# Editing a nanobody against a DUF2299 protein

The surface this nanobody covered was largely helical, a run of isoleucines and a methionine set among small polar side chains, with a loop and strands at its margins. It belongs to a DUF2299 domain-containing protein from Thermoprotei.

Target sequence: MEEEYIDVHEGGREYWLQKIADHIKLRGFRYEAHGDNIRIILERGVTIDFGSEPEGLCFYSRVMLPSGDDHDEINDYISDMSIFIKIASIMPRPVSYVVDESMSDYKILNMKRCFKSFEEVINVIDRLYDHFSQEGRNTSE

Starting nanobody: QVQLQESGGGLVQAGGSLRLSCAASGSVDSNNLMGWYRQAPGKQREFVAISNVDQTIIAGSVKGRFTISRDNAKNTVYLQMNSLEPEDTAVYYCNVKDGDSQYWGQGTQVTVSA

In silico complex, binder last:
């Protein structure tokens, strides 16, 4: 398989985002497309956004962490964190994350990872499919 | 059933170190998620650190001072706490998520004196 390199400076941005959208659709992800943004929608409302940056095609993932001490809230927090760390685990390199505490009712964990290789982006999308759709498929069969 | 055994808490002076451990007994999938949470008096329980077999995530407030690690063969997770501050005083809870099931430890008290 030939590796393709993303050129975000020569007007190829829309082309590469469309190729990503086509692959997301092929896999059967629930997704939204808004202008230059493509969003995969995972379980529990966790999302992965794809956008074009000078350093390449970037994905962004965020999870909201409730601030309450209710047992149900902390268990939901852990469920959301399990999705977040599963996303981080499929990346080819450790990802950085930022905790946003500007809201009083919740905290937001943000993850960003950029790729210059289209093949890497596709591999990440395929691994997302394997980890998230396989969980449901194994249970239902 | 999974049972959790936490240990390593106690009283320590500011600037000191403690190492918490949490051993999960019973049948636990190797792809489990283990982590540490803490609750200070009058505050909500908060995330400290989590780990699966591949990755760790640690709260920004303790990054650089706390380190999470695990011994996957023993289903044991550790929290190394260095440069402790009075604000770290809390009950520390271990959690193990195995599939859709979650298990909590009873908590271990960490008290940091000025």
């Amino acid at each position: 398989m030939e590796e393709e390199y993303i050129d975000v400076h020569e007007g190829g941005r829309e082309y590469w985002l469309q190729k990503i959208a086509d692959h997301i659709k092929l896999r059967g992800f629930r997704y939204e497309a808004h202008g230059d943004n493509i969003r995969i929608i995972l379980e529990r409302g966790v999302t992965i956004d794809f956008g074009s940056e000078p350093e390449g095609l970037c994905f962004y993932s965020r999870v909201m962490l409730p601030s309450g001490d209710d047992h149900d809230e902390i268990n939901d927090y852990i469920s959301d964190m399990s999705i977040f760390i599963k996303i981080a685990s499929i990346m080819p390199r450790p990802v950085s994350y930022v905790v946003d505490e500007s809201m009083s009712d919740y905290k937001i964990l943000n993850m960003k990872r950029c790729f210059k290789s289209f093949e890497e982006v596709i591999n990440v999308i395929d691994r997302l499919y394997d980890h998230f759709s396989q969980e449901g498929r194994n249970t239902s069969e | 059933q999974v049972q959790l055994q936490e240990s390593g808490g106690g009283l320590v002076q500011a600037g000191g170190s403690l190492r918490l451990s949490c051993a999960a007994s019973g049948s636990v999938d190797s792809n489990n998620l283990m982590g540490w949470y803490r609750q200070a008096p009058g505050k909500q329980r908060e995330f400290v650190a989590i780990s699966n077999v591949d990755q760790t995530i640690i709260a920004g407030s303790v990054k650089g001072r706390f380190t999470i690690s695990r011994d996957n063969a023993k289903n044991t997770v550790y929290l190394q706490m260095n440069s402790l501050e009075p604000e770290d005083t809390a009950v520390y809870y271990c959690n193990v998520k195995d599939g859709d099931s979650q298990y909590w430890g009873q908590g271990t008290q960490v008290t940091v004196s000025a």

Residues are numbered sequentially along each chain, not by an antibody scheme. All structures here were computed, and every effect on binding is a prediction from those models rather than a measurement.

At the start, the binder's CDR3 and nearby framework lay over target Ile74, Asn75 and Ile78, while CDR1 and CDR2 covered the stretch from Met81 to Ser89. Each variant was made from the best design so far and compared with it.

## N32S

The N32S variant was predicted to underperform the starting design. Binder Asn32, in CDR1, had no consistent contact with the target, yet with serine there the complex could not be modelled reliably. The asparagine may have helped shape its loop, but the contacts offered no explanation.

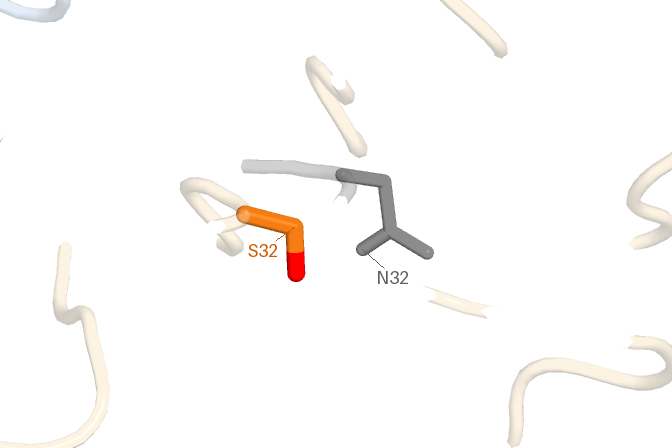
N32S, with no target residue near enough to draw; close-ups show old side chains in gray, new ones in orange and target residues in blue. The close-ups each come from a single predicted structure, whose polar contacts are dashed; only those that persist from model to model count as bonds in the text.

## D54S and K97F

Relative to the starting design, D54S with K97F weakened the predicted interaction. Binder Asp54 in CDR2 had only grazed target Ser89, whereas Lys97 in CDR3 lay against target Ile78, Ser79 and Ser82. The variant had no dependable placement. A rigid ring may suit that partly polar patch less than a flexible lysine, though either edit could have been responsible.

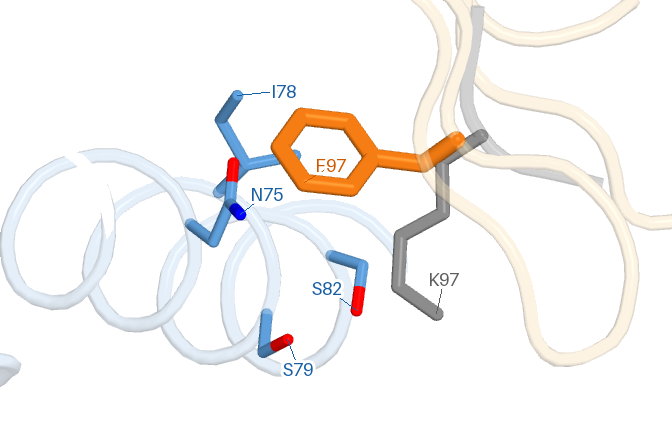
K97F laid onto the earlier pose, beside target Asn75, Ile78, Ser79 and Ser82.

## I50Y and N95R

Applied together, I50Y and N95R were predicted to be highly detrimental to binding. Binder Ile50 in CDR2 had rested on target Met81 and Ile85, and Asn95 in CDR3 on target Ile78. Both replacements were bulkier, and one brought a charge toward a hydrophobic patch. Either could explain why no clear binding arrangement emerged.

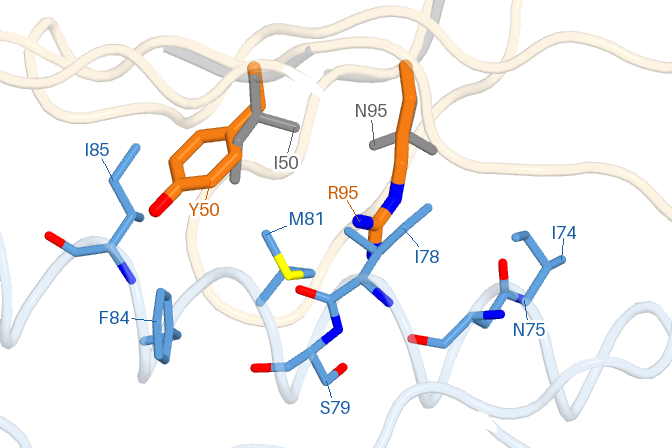
I50Y and N95R laid onto the earlier pose, near target Ile78, Met81 and Ile85.

## I50D

The I50D form performed worse in the predictions than the starting design, and its position on the target became uncertain. Aspartate probably made a poor neighbour for target Met81 and Ile85, since burying a carboxylate costs it water and these side chains offer no charge in return.

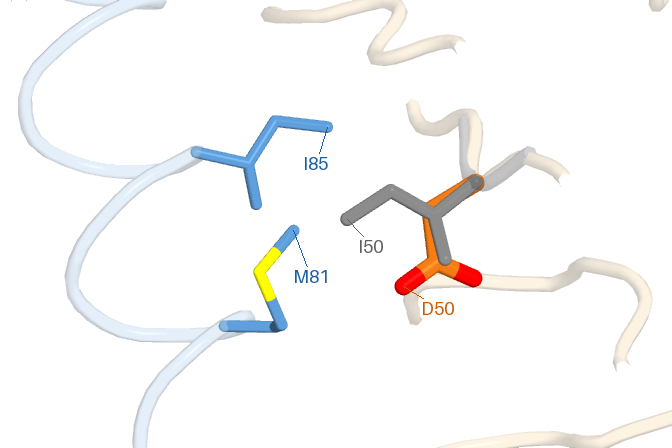
I50D next to target Met81 and Ile85.

## L33V and N52G

The expected effect of L33V with N52G on affinity was beneficial, and this became the best design so far. In CDR1, binder Val33 kept leucine's contacts with target Ser82 and Ile85. In CDR2, Gly52 gave up asparagine's hydrogen bond to target Ser89 and only brushed Ile85. Binder Tyr37 also lost target Tyr77, and binder Lys97 lost target Ser82.

Such losses did not explain a gain. Glycine may have let CDR2 settle more comfortably, but this variant could not separate the edits.

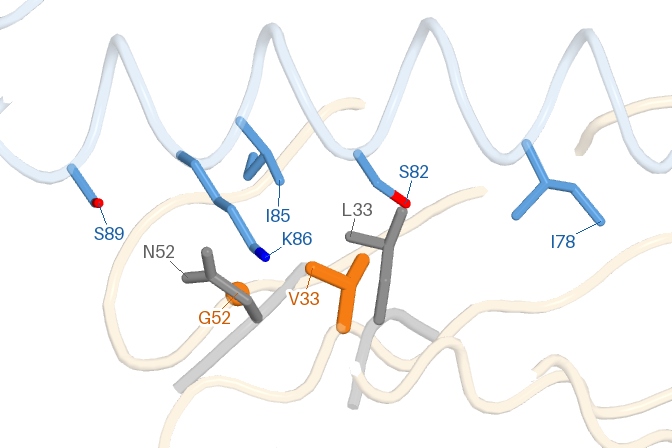
L33V and N52G near target Ser82, Ile85 and Ser89.

## D100S and Q102L

The D100S and Q102L variant was predicted to roughly match the best design so far, and was not kept. In CDR3, binder position 100 made no lasting contact with either side chain. Leu102 stayed against target Asn75 and Ile78 but lacked glutamine's hydrogen bonds to the Asn75 backbone and Ser79, which suggested those bonds were replaceable.

The binder's framework meanwhile gained contacts with target Pro66 and Gly68 and shed others at Ile74 and Tyr77.

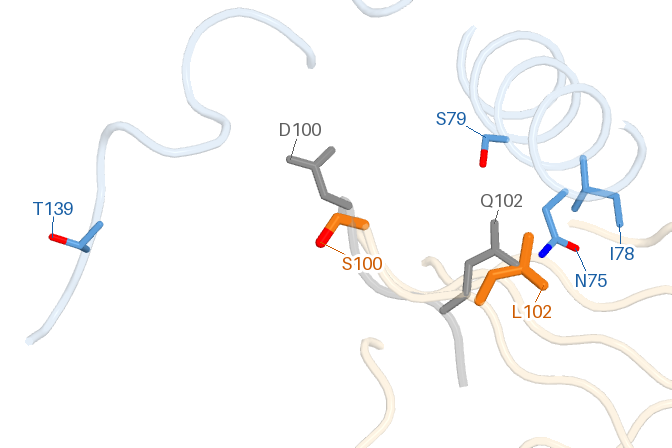
D100S and Q102L with target Asn75, Ile78, Ser79 and Thr139.

## I50V

Relative to the best design so far, I50V made the modelled interaction much weaker. Binder Ile50 had been touching target Met81, and with valine no reliable complex formed in the model. Valine is just one methylene smaller, so the site appeared to need isoleucine's reach as well as its hydrophobicity.

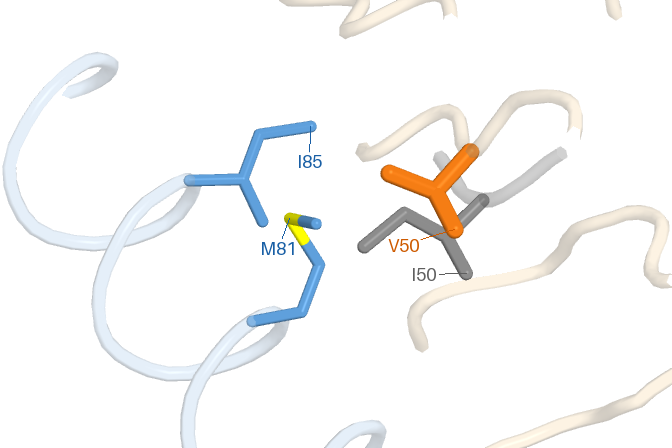
I50V beside target Met81 and Ile85.

## D54G and D100W

In this binder, D54G with D100W was predicted to harm binding severely, leaving the docking unresolved. Binder Asp54 had been hydrogen bonding through its backbone to target Arg93, while Asp100 had no regular partner. Glycine could have loosened CDR2, or tryptophan could have crowded the edge of the interface; the pair did not reveal which, if either.

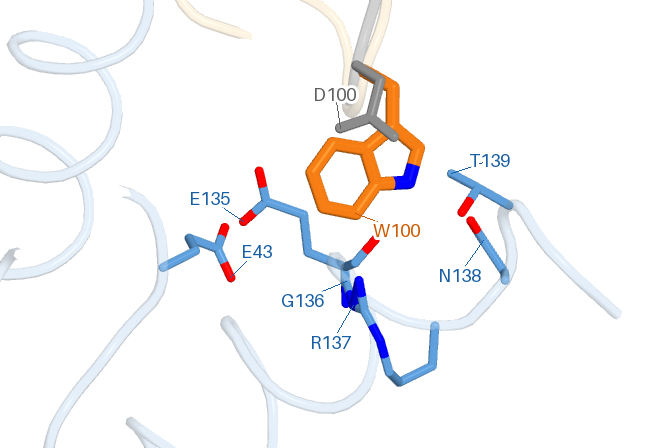
D100W laid onto the earlier pose, near target Glu43 and the stretch from Glu135 to Thr139.

## V33T

The V33T form was computed to perform far worse than the best design so far, with no trustworthy placement. Binder Val33 had sat against target Ser82 and Ile85. Threonine has nearly the same shape but trades a methyl for a hydroxyl, so the result pointed to a need for a nonpolar side chain here.

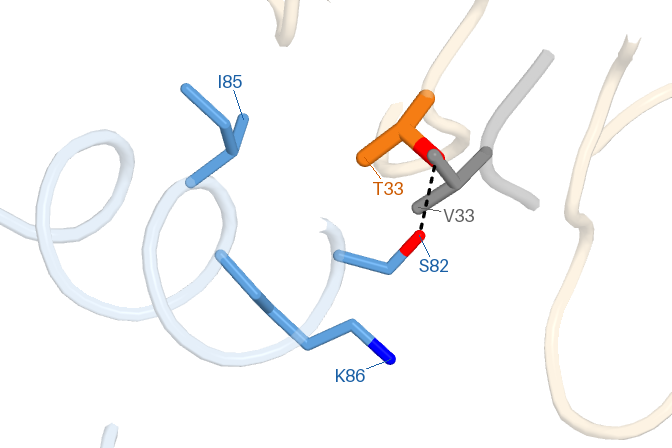
V33T near target Ser82, Ile85 and Lys86.

## G99N and D100G

The predicted effect of G99N with D100G on affinity was strongly detrimental. Neither of these binder CDR3 residues had held a steady contact, so no lost interaction explained why the model could no longer place the nanobody. Moving a glycine along a turn changes which backbone shapes are accessible, which may have disturbed the loop.

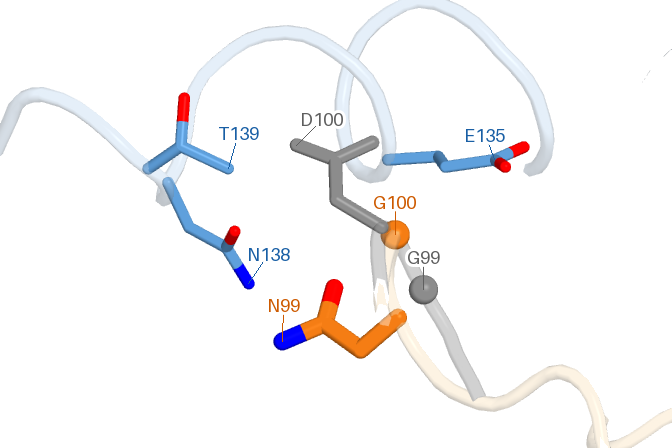
G99N and D100G laid onto the earlier pose, near target Glu135, Asn138 and Thr139.

## D54E and N95S

The D54E and N95S variant was predicted to fall far short of the best design so far, and its binding geometry was uncertain. Glutamate kept the charge of binder Asp54, whose bond to target Arg93 had come from the backbone. Serine shortened binder Asn95, which had leaned on target Ile78. That looked like the more disruptive edit, but it was not tested alone.

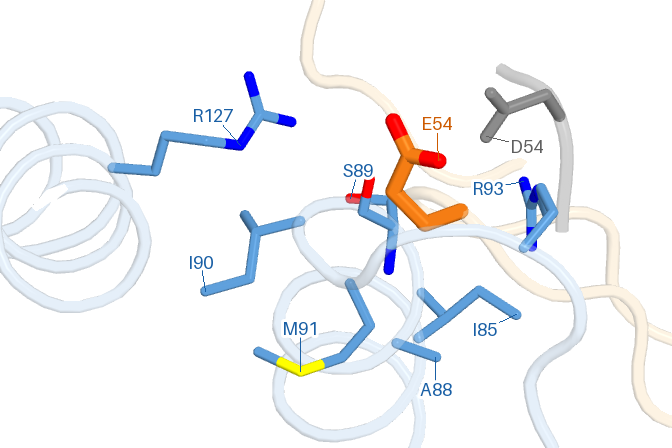
D54E laid onto the earlier pose, near target Ala88, Ser89, Arg93 and Arg127.

## Q102F

Relative to the best design so far, Q102F made the predicted interaction much stronger, and it was carried forward. Binder Phe102 gave up glutamine's hydrogen bonds but stayed against target Asn75 and Ile78. A broad, flat ring plausibly covered this part of the helix better than glutamine or leucine.

The pose also shifted. Binder Tyr37 reached target Pro66, Gln44 met target Gly68, and Arg45 formed a backbone hydrogen bond with that glycine. Binder Val33, Tyr37 and Phe47 lost hold of target Ile85, Ile74 and Tyr77, respectively. The same loop contacts had appeared in the Leu102 variant without a benefit, so they were unlikely to be the whole reason.

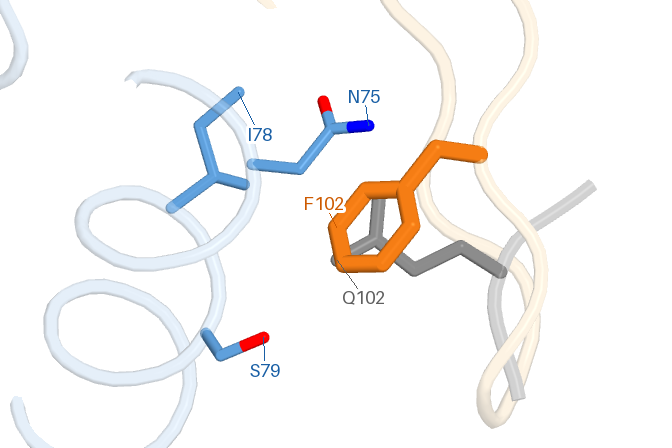
Q102F beside target Asn75, Ile78 and Ser79.

## V33L and D54E

Applied to the Phe102 design, V33L with D54E was predicted to benefit binding, and both edits were kept. Binder Val33 had been only skimming target Ser82 and Ile85, and the longer leucine restored contact with both. Binder Glu54 lost the backbone bond to target Arg93 and found no regular partner, so glutamate seemed at least tolerated here. Elsewhere, binder Gln55 gained target Ile85, while binder Asn95 left target Ile78.

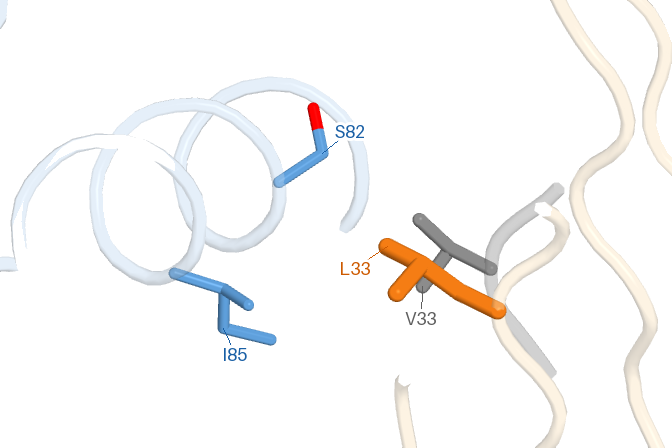
V33L next to target Ser82 and Ile85.

## L33V

The L33V form performed worse in the predictions than the best design so far. Binder Val33 again hardly reached target Ser82 and Ile85, and binder Phe47 lost target Met81, although binder Asn95 regained target Ile78.

This single reversal isolated leucine's advantage in the shifted pose. It also hinted that Gly52 had driven the earlier gain from L33V with N52G, though the background had changed since then.

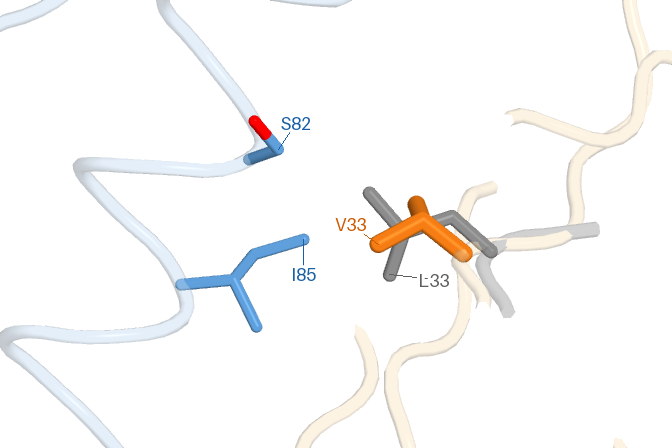
L33V beside target Ser82 and Ile85.

## N31D and F102L

The expected effect of N31D with F102L on affinity was detrimental. Binder position 31, in CDR1, stayed clear of the target before and after. Leu102 touched the same target residues as phenylalanine, Asn75 and Ile78, but offered less surface. That fitted a preference for the ring, although the added charge in CDR1 could also have mattered.

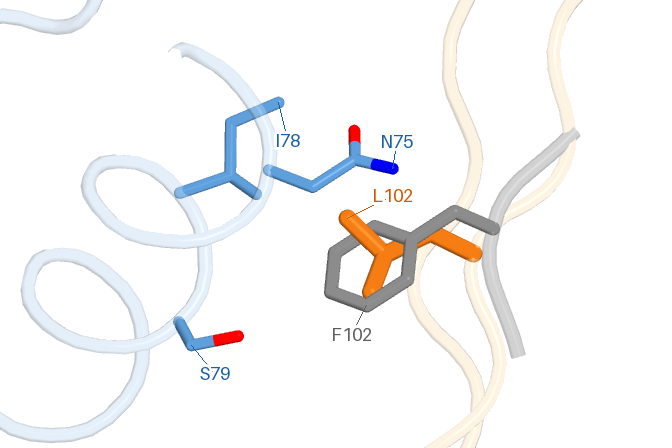
F102L near target Asn75, Ile78 and Ser79.

## K97L and F102N

The K97L and F102N variant was predicted to underperform the best design so far by a wide margin. Binder Leu97 kept target Ile78 but lost lysine's contacts with Ser79 and Ser82. Binder Asn102 also kept Ile78 while losing Asn75, and binder Gln55 slipped off target Ile85. Both smaller side chains covered less of the helix, and their shares of the loss could not be separated.

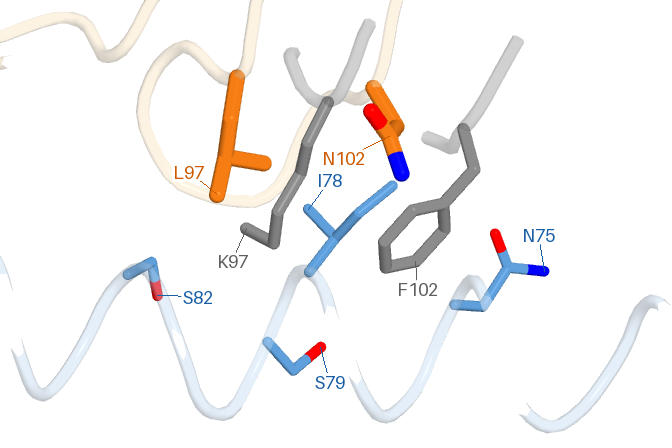
K97L and F102N with target Asn75, Ile78, Ser79 and Ser82.

## The overall best design

The best design came from the V33L and D54E variant, and differed from the start by N52G, D54E and Q102F. Its predicted binding was far better than the starting nanobody's, with moderate confidence in the modelled interface.

Final nanobody: QVQLQESGGGLVQAGGSLRLSCAASGSVDSNNLMGWYRQAPGKQREFVAISGVEQTIIAGSVKGRFTISRDNAKNTVYLQMNSLEPEDTAVYYCNVKDGDSFYWGQGTQVTVSA

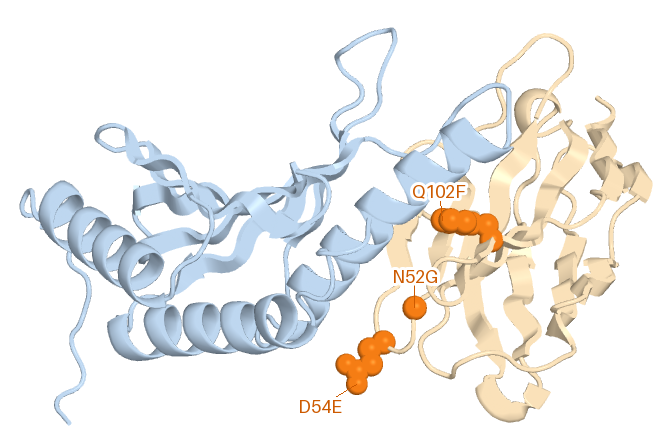
The final complex, with the target in pale blue, the binder in pale orange and side chains that differ from the start as orange spheres.

## What this target wants from a binder

The predictions favored nonpolar side chains of the right size along the target's helical face. The clearest preferences were binder Phe102 over target Asn75 and Ile78, Ile50 against target Met81 and Ile85, and Leu33 reaching target Ser82 and Ile85. Long, flexible binder Lys97 spanned target Ile78, Ser79 and Ser82, and Gly52 appeared useful, though neither position was tested alone.

Unedited binder residues completed the modelled interface. Trp104 covered target His71, Ile74 and Ile78 and hydrogen bonded to Asn75. Tyr37, Gln44, Arg45 and Phe47 held the target loop around Pro66 and Gly68, Glu46 formed a salt bridge with target Lys107, and Gln55 and Ile57 met target Tyr97.

The predictions argued against shortening or charging binder position 50, making position 33 polar, or giving up the ring at 102. They also called for care at binder positions 32, 54, 95, 99 and 100, where variants often lost ground even with little direct contact at stake, though mostly as paired edits.